# Designing a nanobody against an MmcQ/YjbR family protein

The target is an MmcQ/YjbR family DNA-binding protein from the Terrabacteria group.

Target sequence: MVTVEDVREVARRLPRTTEHLIHDRVKFRVGKIVYVAFSRDEETMGFAFPREEREALVASQPTVFHLPGATDLRFAWAQAWLATLDHRQMHELVTDAWRMVVPKRVSAAHVAALPDP

Starting nanobody sequence: QLQLQESGPGLVKPSETLSLTCTVSGGSSGIGFGVWGWIRQPPGKGLEWIGHILGGANTKYNPSLENRVTISVDTSKNQFSLKLSSVTAADTAVYYCARLRLGGRGIHHRGQGTLVTVSS

Structure prediction before any mutation:
Amino acid sequence: MVTVEDVREVARRLPRTTEHLIHDRVKFRVGKIVYVAFSRDEETMGFAFPREEREALVASQPTVFHLPGATDLRFAWAQAWLATLDHRQMHELVTDAWRMVVPKRVSAAHVAALPDP
Amino acid sequence: QLQLQESGPGLVKPSETLSLTCTVSGGSSGIGFGVWGWIRQPPGKGLEWIGHILGGANTKYNPSLENRVTISVDTSKNQFSLKLSSVTAADTAVYYCARLRLGGRGIHHRGQGTLVTVSS
Repeated sequence: MVTVEDVREVARRLPRTTEHLIHDRVKFRVGKIVYVAFSRDEETMGFAFPREEREALVASQPTVFHLPGATDLRFAWAQAWLATLDHRQMHELVTDAWRMVVPKRVSAAHVAALPDP
Repeated sequence: QLQLQESGPGLVKPSETLSLTCTVSGGSSGIGFGVWGWIRQPPGKGLEWIGHILGGANTKYNPSLENRVTISVDTSKNQFSLKLSSVTAADTAVYYCARLRLGGRGIHHRGQGTLVTVSS
């Protein structure tokens, strides 16, 4: 249901985002840091997500989310099937992935700040 | 349109347990998706994160409070709750339930807040 074009429309509005095509995979980056990437068949979207919380994300909707492959488990990264991902979830995930990779001052205008634990 | 409503007693005696419930309505995904948490603002101070629950199951707490705090969820009622044990006057604050942003600090949406006073 979500397409790469749907994600592009969200990502292109996020400051400092650039789009890249690398080995037939669309990727969105801030500087050198990739925060969203698609599989070659465009069936899955990978996104920056806290490593310690991703198993809970998968458990919450296992038909939507899955862990990355073994080579990517060390990174703060999770994956979703585009066919089952809804547009509101996509918008939140892409925006929050971007927030993880920009300086806090760039993202601060969009939310009330909370102190870190 | 997402709405969050805090409920619970506004006055709690020292050493007792502060107990609040947040009722969530108007969201498309229900409480099983996203980060749902409690924050507070003591008089004259900034916001303090208490803790949150992700996906209805995975909890994280502010380390300064973690031995006194429990956050739980009832997905059938679309509610989540806070228990803070052994309260003192320092726990007097406006308490907010909130939908928190994934992947970073911040409030996506919050309730209007409820004042809880700890007083003998």

The site on the target takes in helical residues from E52 to S60 and from R88 to M100, along with V111 and the loop residues F49, P50, Q61, F65, L114, D116 and P117. Both chains are numbered sequentially, without an antibody numbering scheme.

All the structures and binding effects described here are computed rather than measured. Each variant is built on the current lead, the best design so far, and compared with it.

1. The first substitution is L54→F, in the nanobody's CDR2 loop. The starting design cannot be placed reliably on the target, so the leucine has no known partners. The change is predicted to be deleterious. The variant's placement is also uncertain, leaving no contacts to explain the result.

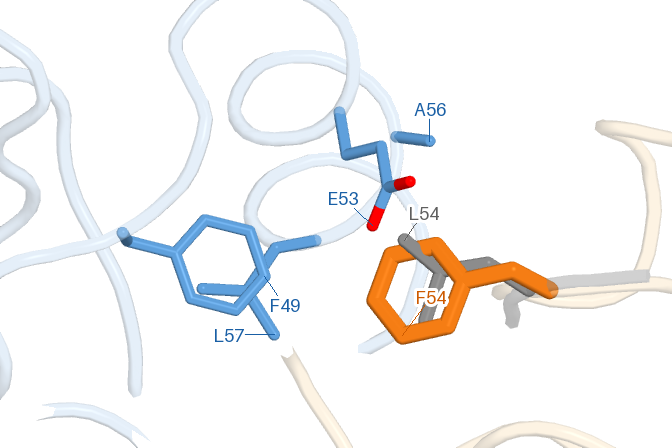
L54→F near target F49, E53, A56 and L57, with the old side chain in gray, the new one in orange and target residues in blue. Dashes in these pictures mark polar contacts in a single prediction; the description keeps to bonds found in a majority of the models.

2. G103→E puts an acidic side chain into CDR3, replacing a glycine whose contacts are unknown. Computed binding goes down. The model again fails to settle on a binding mode, so the cause is unclear, and the starting design remains the current lead.

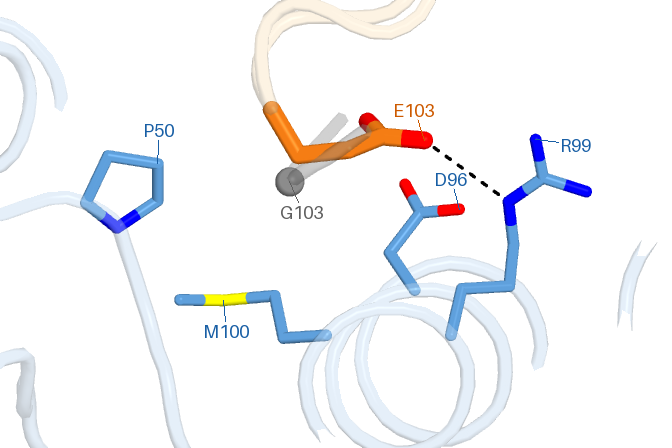
G103→E, shown with target P50, D96, R99 and M100.

3. Y61→V trades an aromatic ring at the end of CDR2, with no established target contact, for a small branched side chain. This variant is expected to be a weaker binder and is dropped. There is no dependable model of the complex to say why.

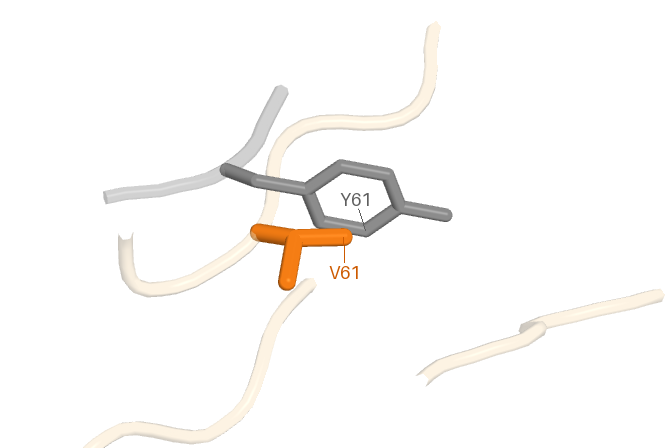
Y61→V, with no target residue close enough to be drawn.

4. G103→L gives the CDR3 glycine, still without defined partners, a hydrophobic side chain. The result is a predicted loss, and glycine stays. Where the leucine would sit is too uncertain to support an explanation.

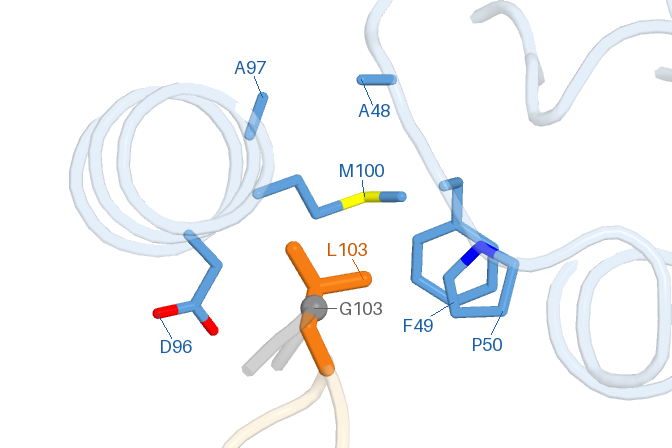
G103→L among target A48, F49, P50, D96, A97 and M100.

5. A57→R replaces a CDR2 alanine, likewise without assigned contacts, with a long, positively charged residue. The substitution is predicted to be advantageous, and this variant becomes the current lead. The nanobody now has a defined position, with R57 resting against target A59. No salt bridge appears for the arginine, so it may help by laying the hydrocarbon part of its side chain along the helix.

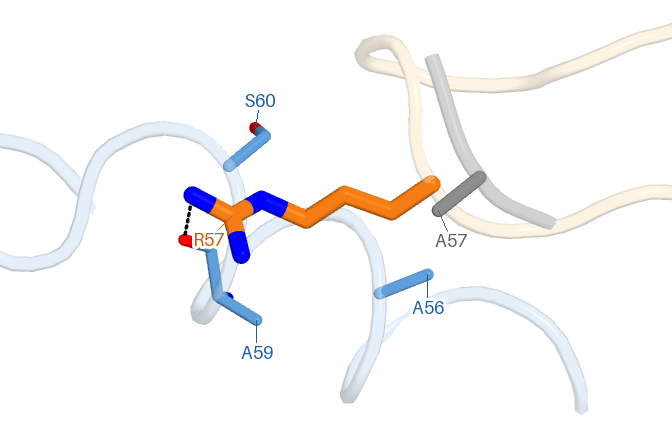
A57→R beside target A56, A59 and S60.

6. G103→I changes a glycine that, in the current lead, makes a backbone hydrogen bond to target R99. Computed binding goes up, and I103 is carried forward with R57. The isoleucine keeps that bond and nestles against target F49, P50, D96 and M100, probably covering a largely hydrophobic patch that glycine leaves open. Nearby, nanobody L102 gains a backbone hydrogen bond to target E92, while nanobody S28 loses its bond to target R88. Leucine was tried here only before R57 was present, so the contrast with variant 4 could reflect the background as well as side-chain shape.

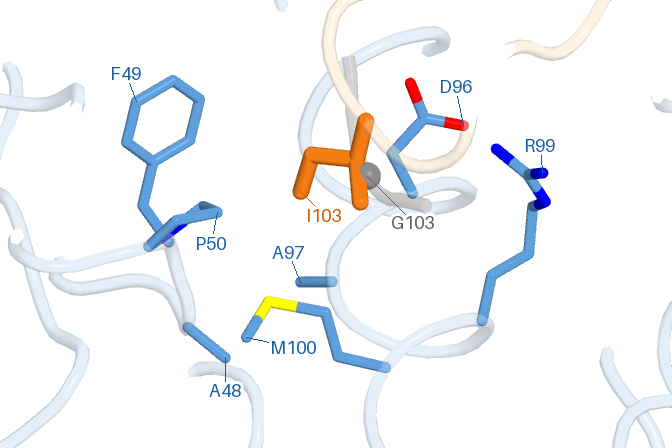
G103→I with surrounding target residues, including F49, P50, D96, R99 and M100.

7. G30→D adds a negative charge to CDR1, at a glycine with no lasting contact with the target. It is predicted to be damaging and is not kept. The aspartate only grazes target Q61, and nanobody S28 regains its hydrogen bond to target R88. These contacts do not account for the loss.

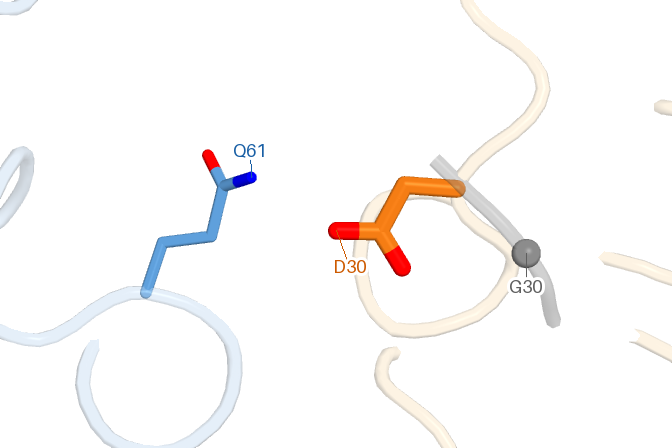
G30→D next to target Q61.

8. L54→F is now made on the current lead, where the leucine lies against target E53 and A56. The variant is expected to be a weaker binder, so leucine stays. The ring touches target A56 and L57 but not E53. Farther away, nanobody R101 loses its packing and salt bridge with target D96, and nanobody P63 leaves target P117. Fitting the larger side chain may disturb other parts of the interface.

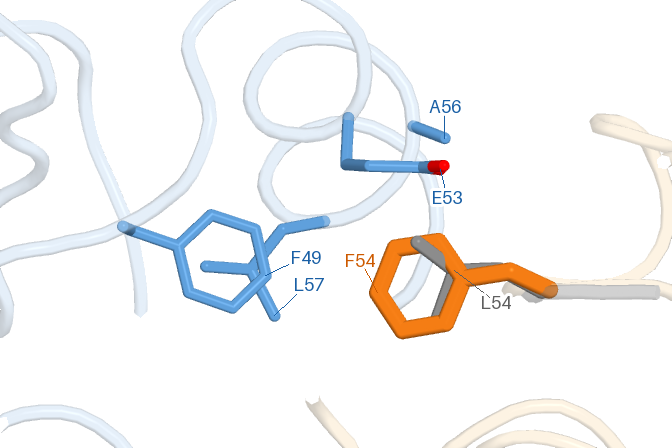
L54→F, shown with target F49, E53, A56 and L57.

9. R105→M removes a positive charge from CDR3. The arginine forms a salt bridge with target D116, leans on target L114 and shares a backbone-to-backbone hydrogen bond with it. The predicted loss is large, and the current lead stands. With methionine, the nanobody can no longer be placed reliably. Methionine is also long and flexible but cannot form an ion pair, which suggests that the charge helps anchor this lead to the target's C-terminal tail.

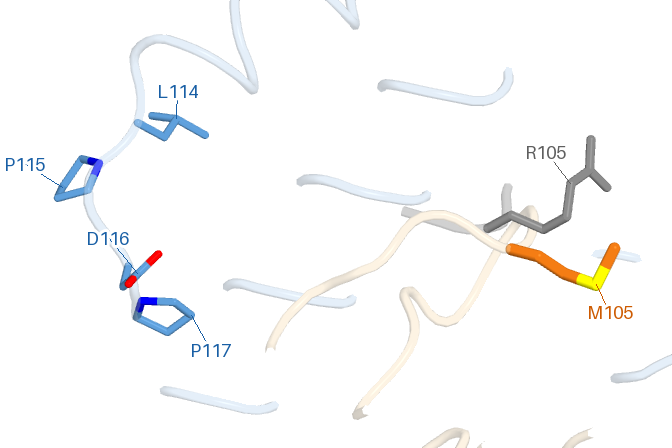
R105→M alongside target L114, P115, D116 and P117.

10. L54→F/G55→A alters adjacent CDR2 residues. The leucine contacts target E53 and A56, while the glycine just brushes target S60. The pair is predicted to be beneficial, and both substitutions join the current lead. F54 now spreads across target F49, E53, A56 and L57, and A55 lightly touches target A56 and S60. Nanobody N58 exchanges its contact with target A56 for a hydrogen bond to target E53. Alanine restricts the backbone more than glycine does and may shape the loop so that the ring fits better than in variant 8. G55→A is not tested alone, so the credit belongs to the pair.

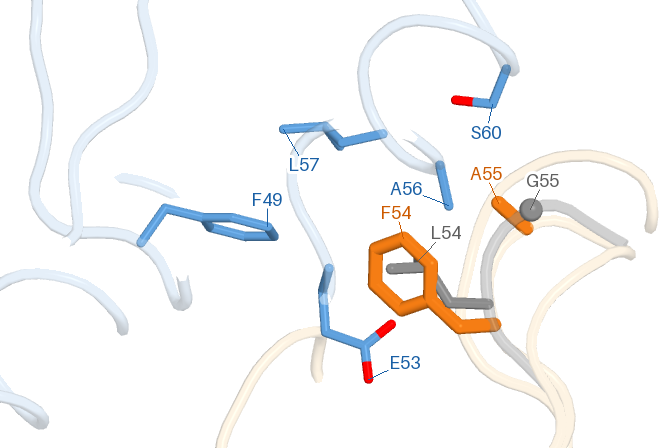
L54→F/G55→A with target F49, E53, A56, L57 and S60.

11. G106→E places an acid in CDR3, where the glycine makes only glancing contact with target R99, V111, A112 and A113. Computed binding goes down, and the variant is set aside. The glutamate does form a salt bridge with target R99, but the nanobody shifts. Its F33 moves from target Q61 to L57 and L93, and its framework residues I39 and L47 lose touch with target L114. In this background, the new contacts apparently do not repay what the move costs.

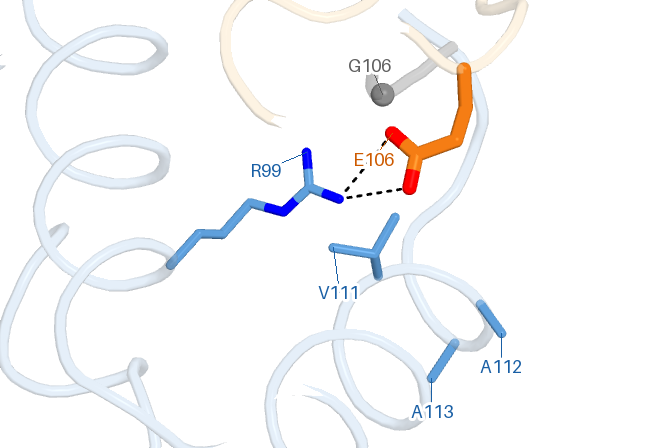
G106→E near target R99, V111, A112 and A113.

12. G32→L adds hydrophobic bulk to CDR1, at a glycine that skims target S60. The change is predicted to be deleterious, leaving the current lead as it is. The leucine makes only faint contact with target S60 and Q61. CDR3 picks up some packing, but the salt bridge from nanobody K60 to target E52 disappears, as does the contact between nanobody F33 and target Q61. The leucine may unsettle the interface while burying little of itself.

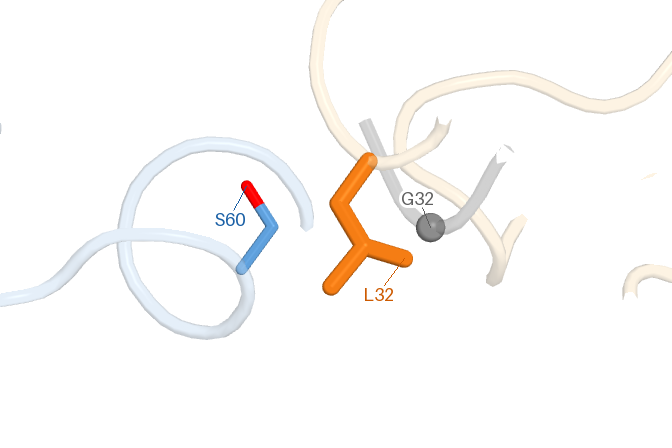
G32→L beside target S60.

13. F54→L/N58→S/I103→G shrinks three side chains. In the current lead, F54 covers target F49, E53, A56 and L57, N58 hydrogen-bonds to target E53, and I103 sits against target F49, P50, D96 and M100. The variant is expected to be a much weaker binder and is discarded. L54 reaches only target F49 and E53, S58 lacks the hydrogen bond, and G103 retains just its backbone bond to target R99. Reduced packing in both loops is a likely cause, although the share of each substitution cannot be separated.

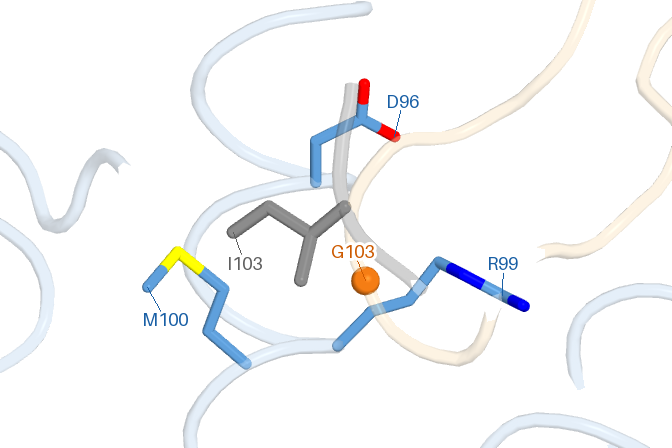
I103→G with target D96, R99 and M100, the old binder laid onto the new pose.

14. N58→L/R101→Y changes both CDR2 and CDR3. N58 hydrogen-bonds to target E53, while R101 contacts target D96 and V111, forms a salt bridge with that aspartate and lies close to the like charge of target R99. Computed binding goes down sharply, and neither substitution is kept. L58 rests on target A56, Y101 on target R99 and V111, and the nanobody shifts, pulling its I39 and L47 off target L114. Hydrophobic contact seems a poor replacement for these polar interactions, but either change could be mainly responsible.

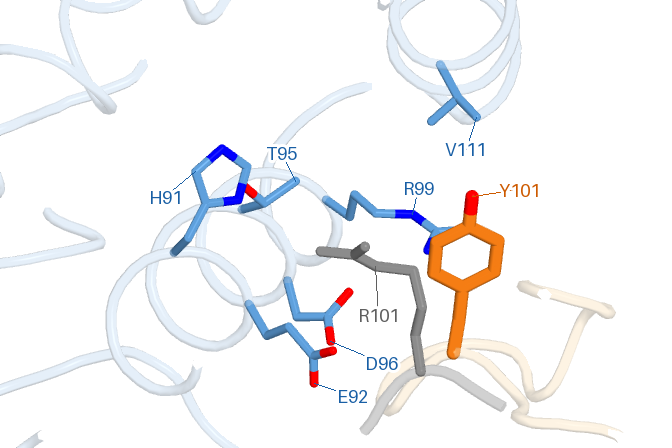
R101→Y among target H91, E92, T95, D96, R99 and V111.

15. G30→D/G32→L/G106→E replaces three glycines. G30 has no stable partner, G32 skims target S60, and G106 lightly touches target R99 and V111 through A113. The combination is a predicted gain and becomes the current lead, even though each substitution was a predicted loss alone (G30→D on an earlier lead). E106 forms a salt bridge with target R99, while D30 grazes target Q61 and L32 grazes target S60 and Q61. The nanobody shifts, moving its F33 from target Q61 onto L57, E92 and L93 and giving up framework contacts with target L114. Much of this also happens in variant 11, so the contacts do not fully explain the difference. One possibility is that the altered CDR1 better supports F33 in its new position.

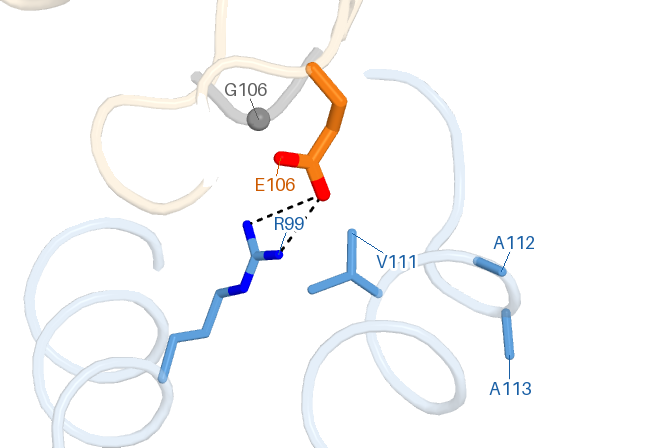
G106→E, shown with target R99, V111, A112 and A113.

16. F54→N puts a small polar amide in place of the ring that lies over target F49, E53, A56 and L57. It is predicted to be severely damaging, and phenylalanine stays. The asparagine scarcely reaches target A56, and nanobody A55 and R57 lose their packing against that same residue. The ring probably both covers a nonpolar surface and helps seat the neighboring part of CDR2.

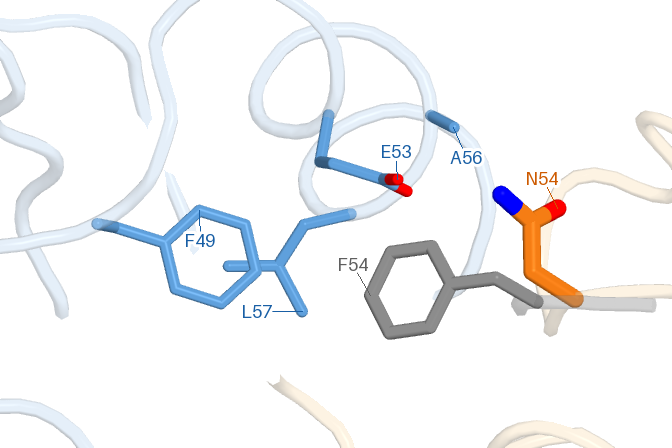
F54→N facing target F49, E53, A56 and L57.

The best design overall is variant 15, which carries G30→D/G32→L/L54→F/G55→A/A57→R/G103→I/G106→E. It is expected to be a far stronger binder than the starting nanobody, and its interface is modelled with confidence.

Final sequence: QLQLQESGPGLVKPSETLSLTCTVSGGSSDILFGVWGWIRQPPGKGLEWIGHIFAGRNTKYNPSLENRVTISVDTSKNQFSLKLSSVTAADTAVYYCARLRLIGREIHHRGQGTLVTVSS

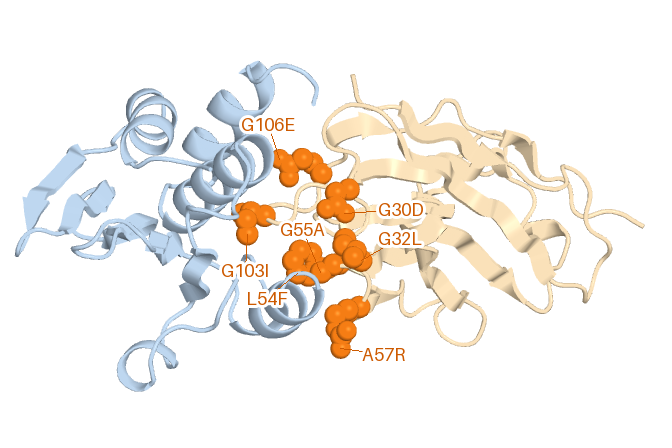
The whole final complex, with the target in pale blue, the nanobody in pale orange and the side chains that differ from the start as orange spheres.

For this target, the predictions favor hydrophobic side chains from all three CDRs. Nanobody F33 lies against target L57, F65, Q89, E92 and L93. Phenylalanine at 54, favored when paired with alanine at 55, covers target F49, E53, A56 and L57, and arginine at 57 extends the contact along target A56 and A59. In CDR3, L102 meets target F49, while isoleucine at 103 fits against target P50, D96, R99 and M100 and hydrogen-bonds to that arginine through its backbone.

Around this core, they favor matched polar partners: asparagine at 58 for target E53 and the backbone of E52, the nanobody's own R99 for target E92, and glutamate at 106 for target R99, the last in company with nanobody D30 and L32. Nanobody R101 and H108 add contacts with target V111 and P117, respectively. The predictions also favor keeping arginine at 105, though that evidence comes from an earlier lead and its salt bridge is not among the final contacts.

They disfavor a small polar residue at 54, shrinking 54, 58 and 103 together, and making 58 and 101 more hydrophobic together. Lone substitutions at 30, 32 and 106 are also predicted losses, yet the same changes are favored as a set, so each is best judged alongside the residues that will accompany it.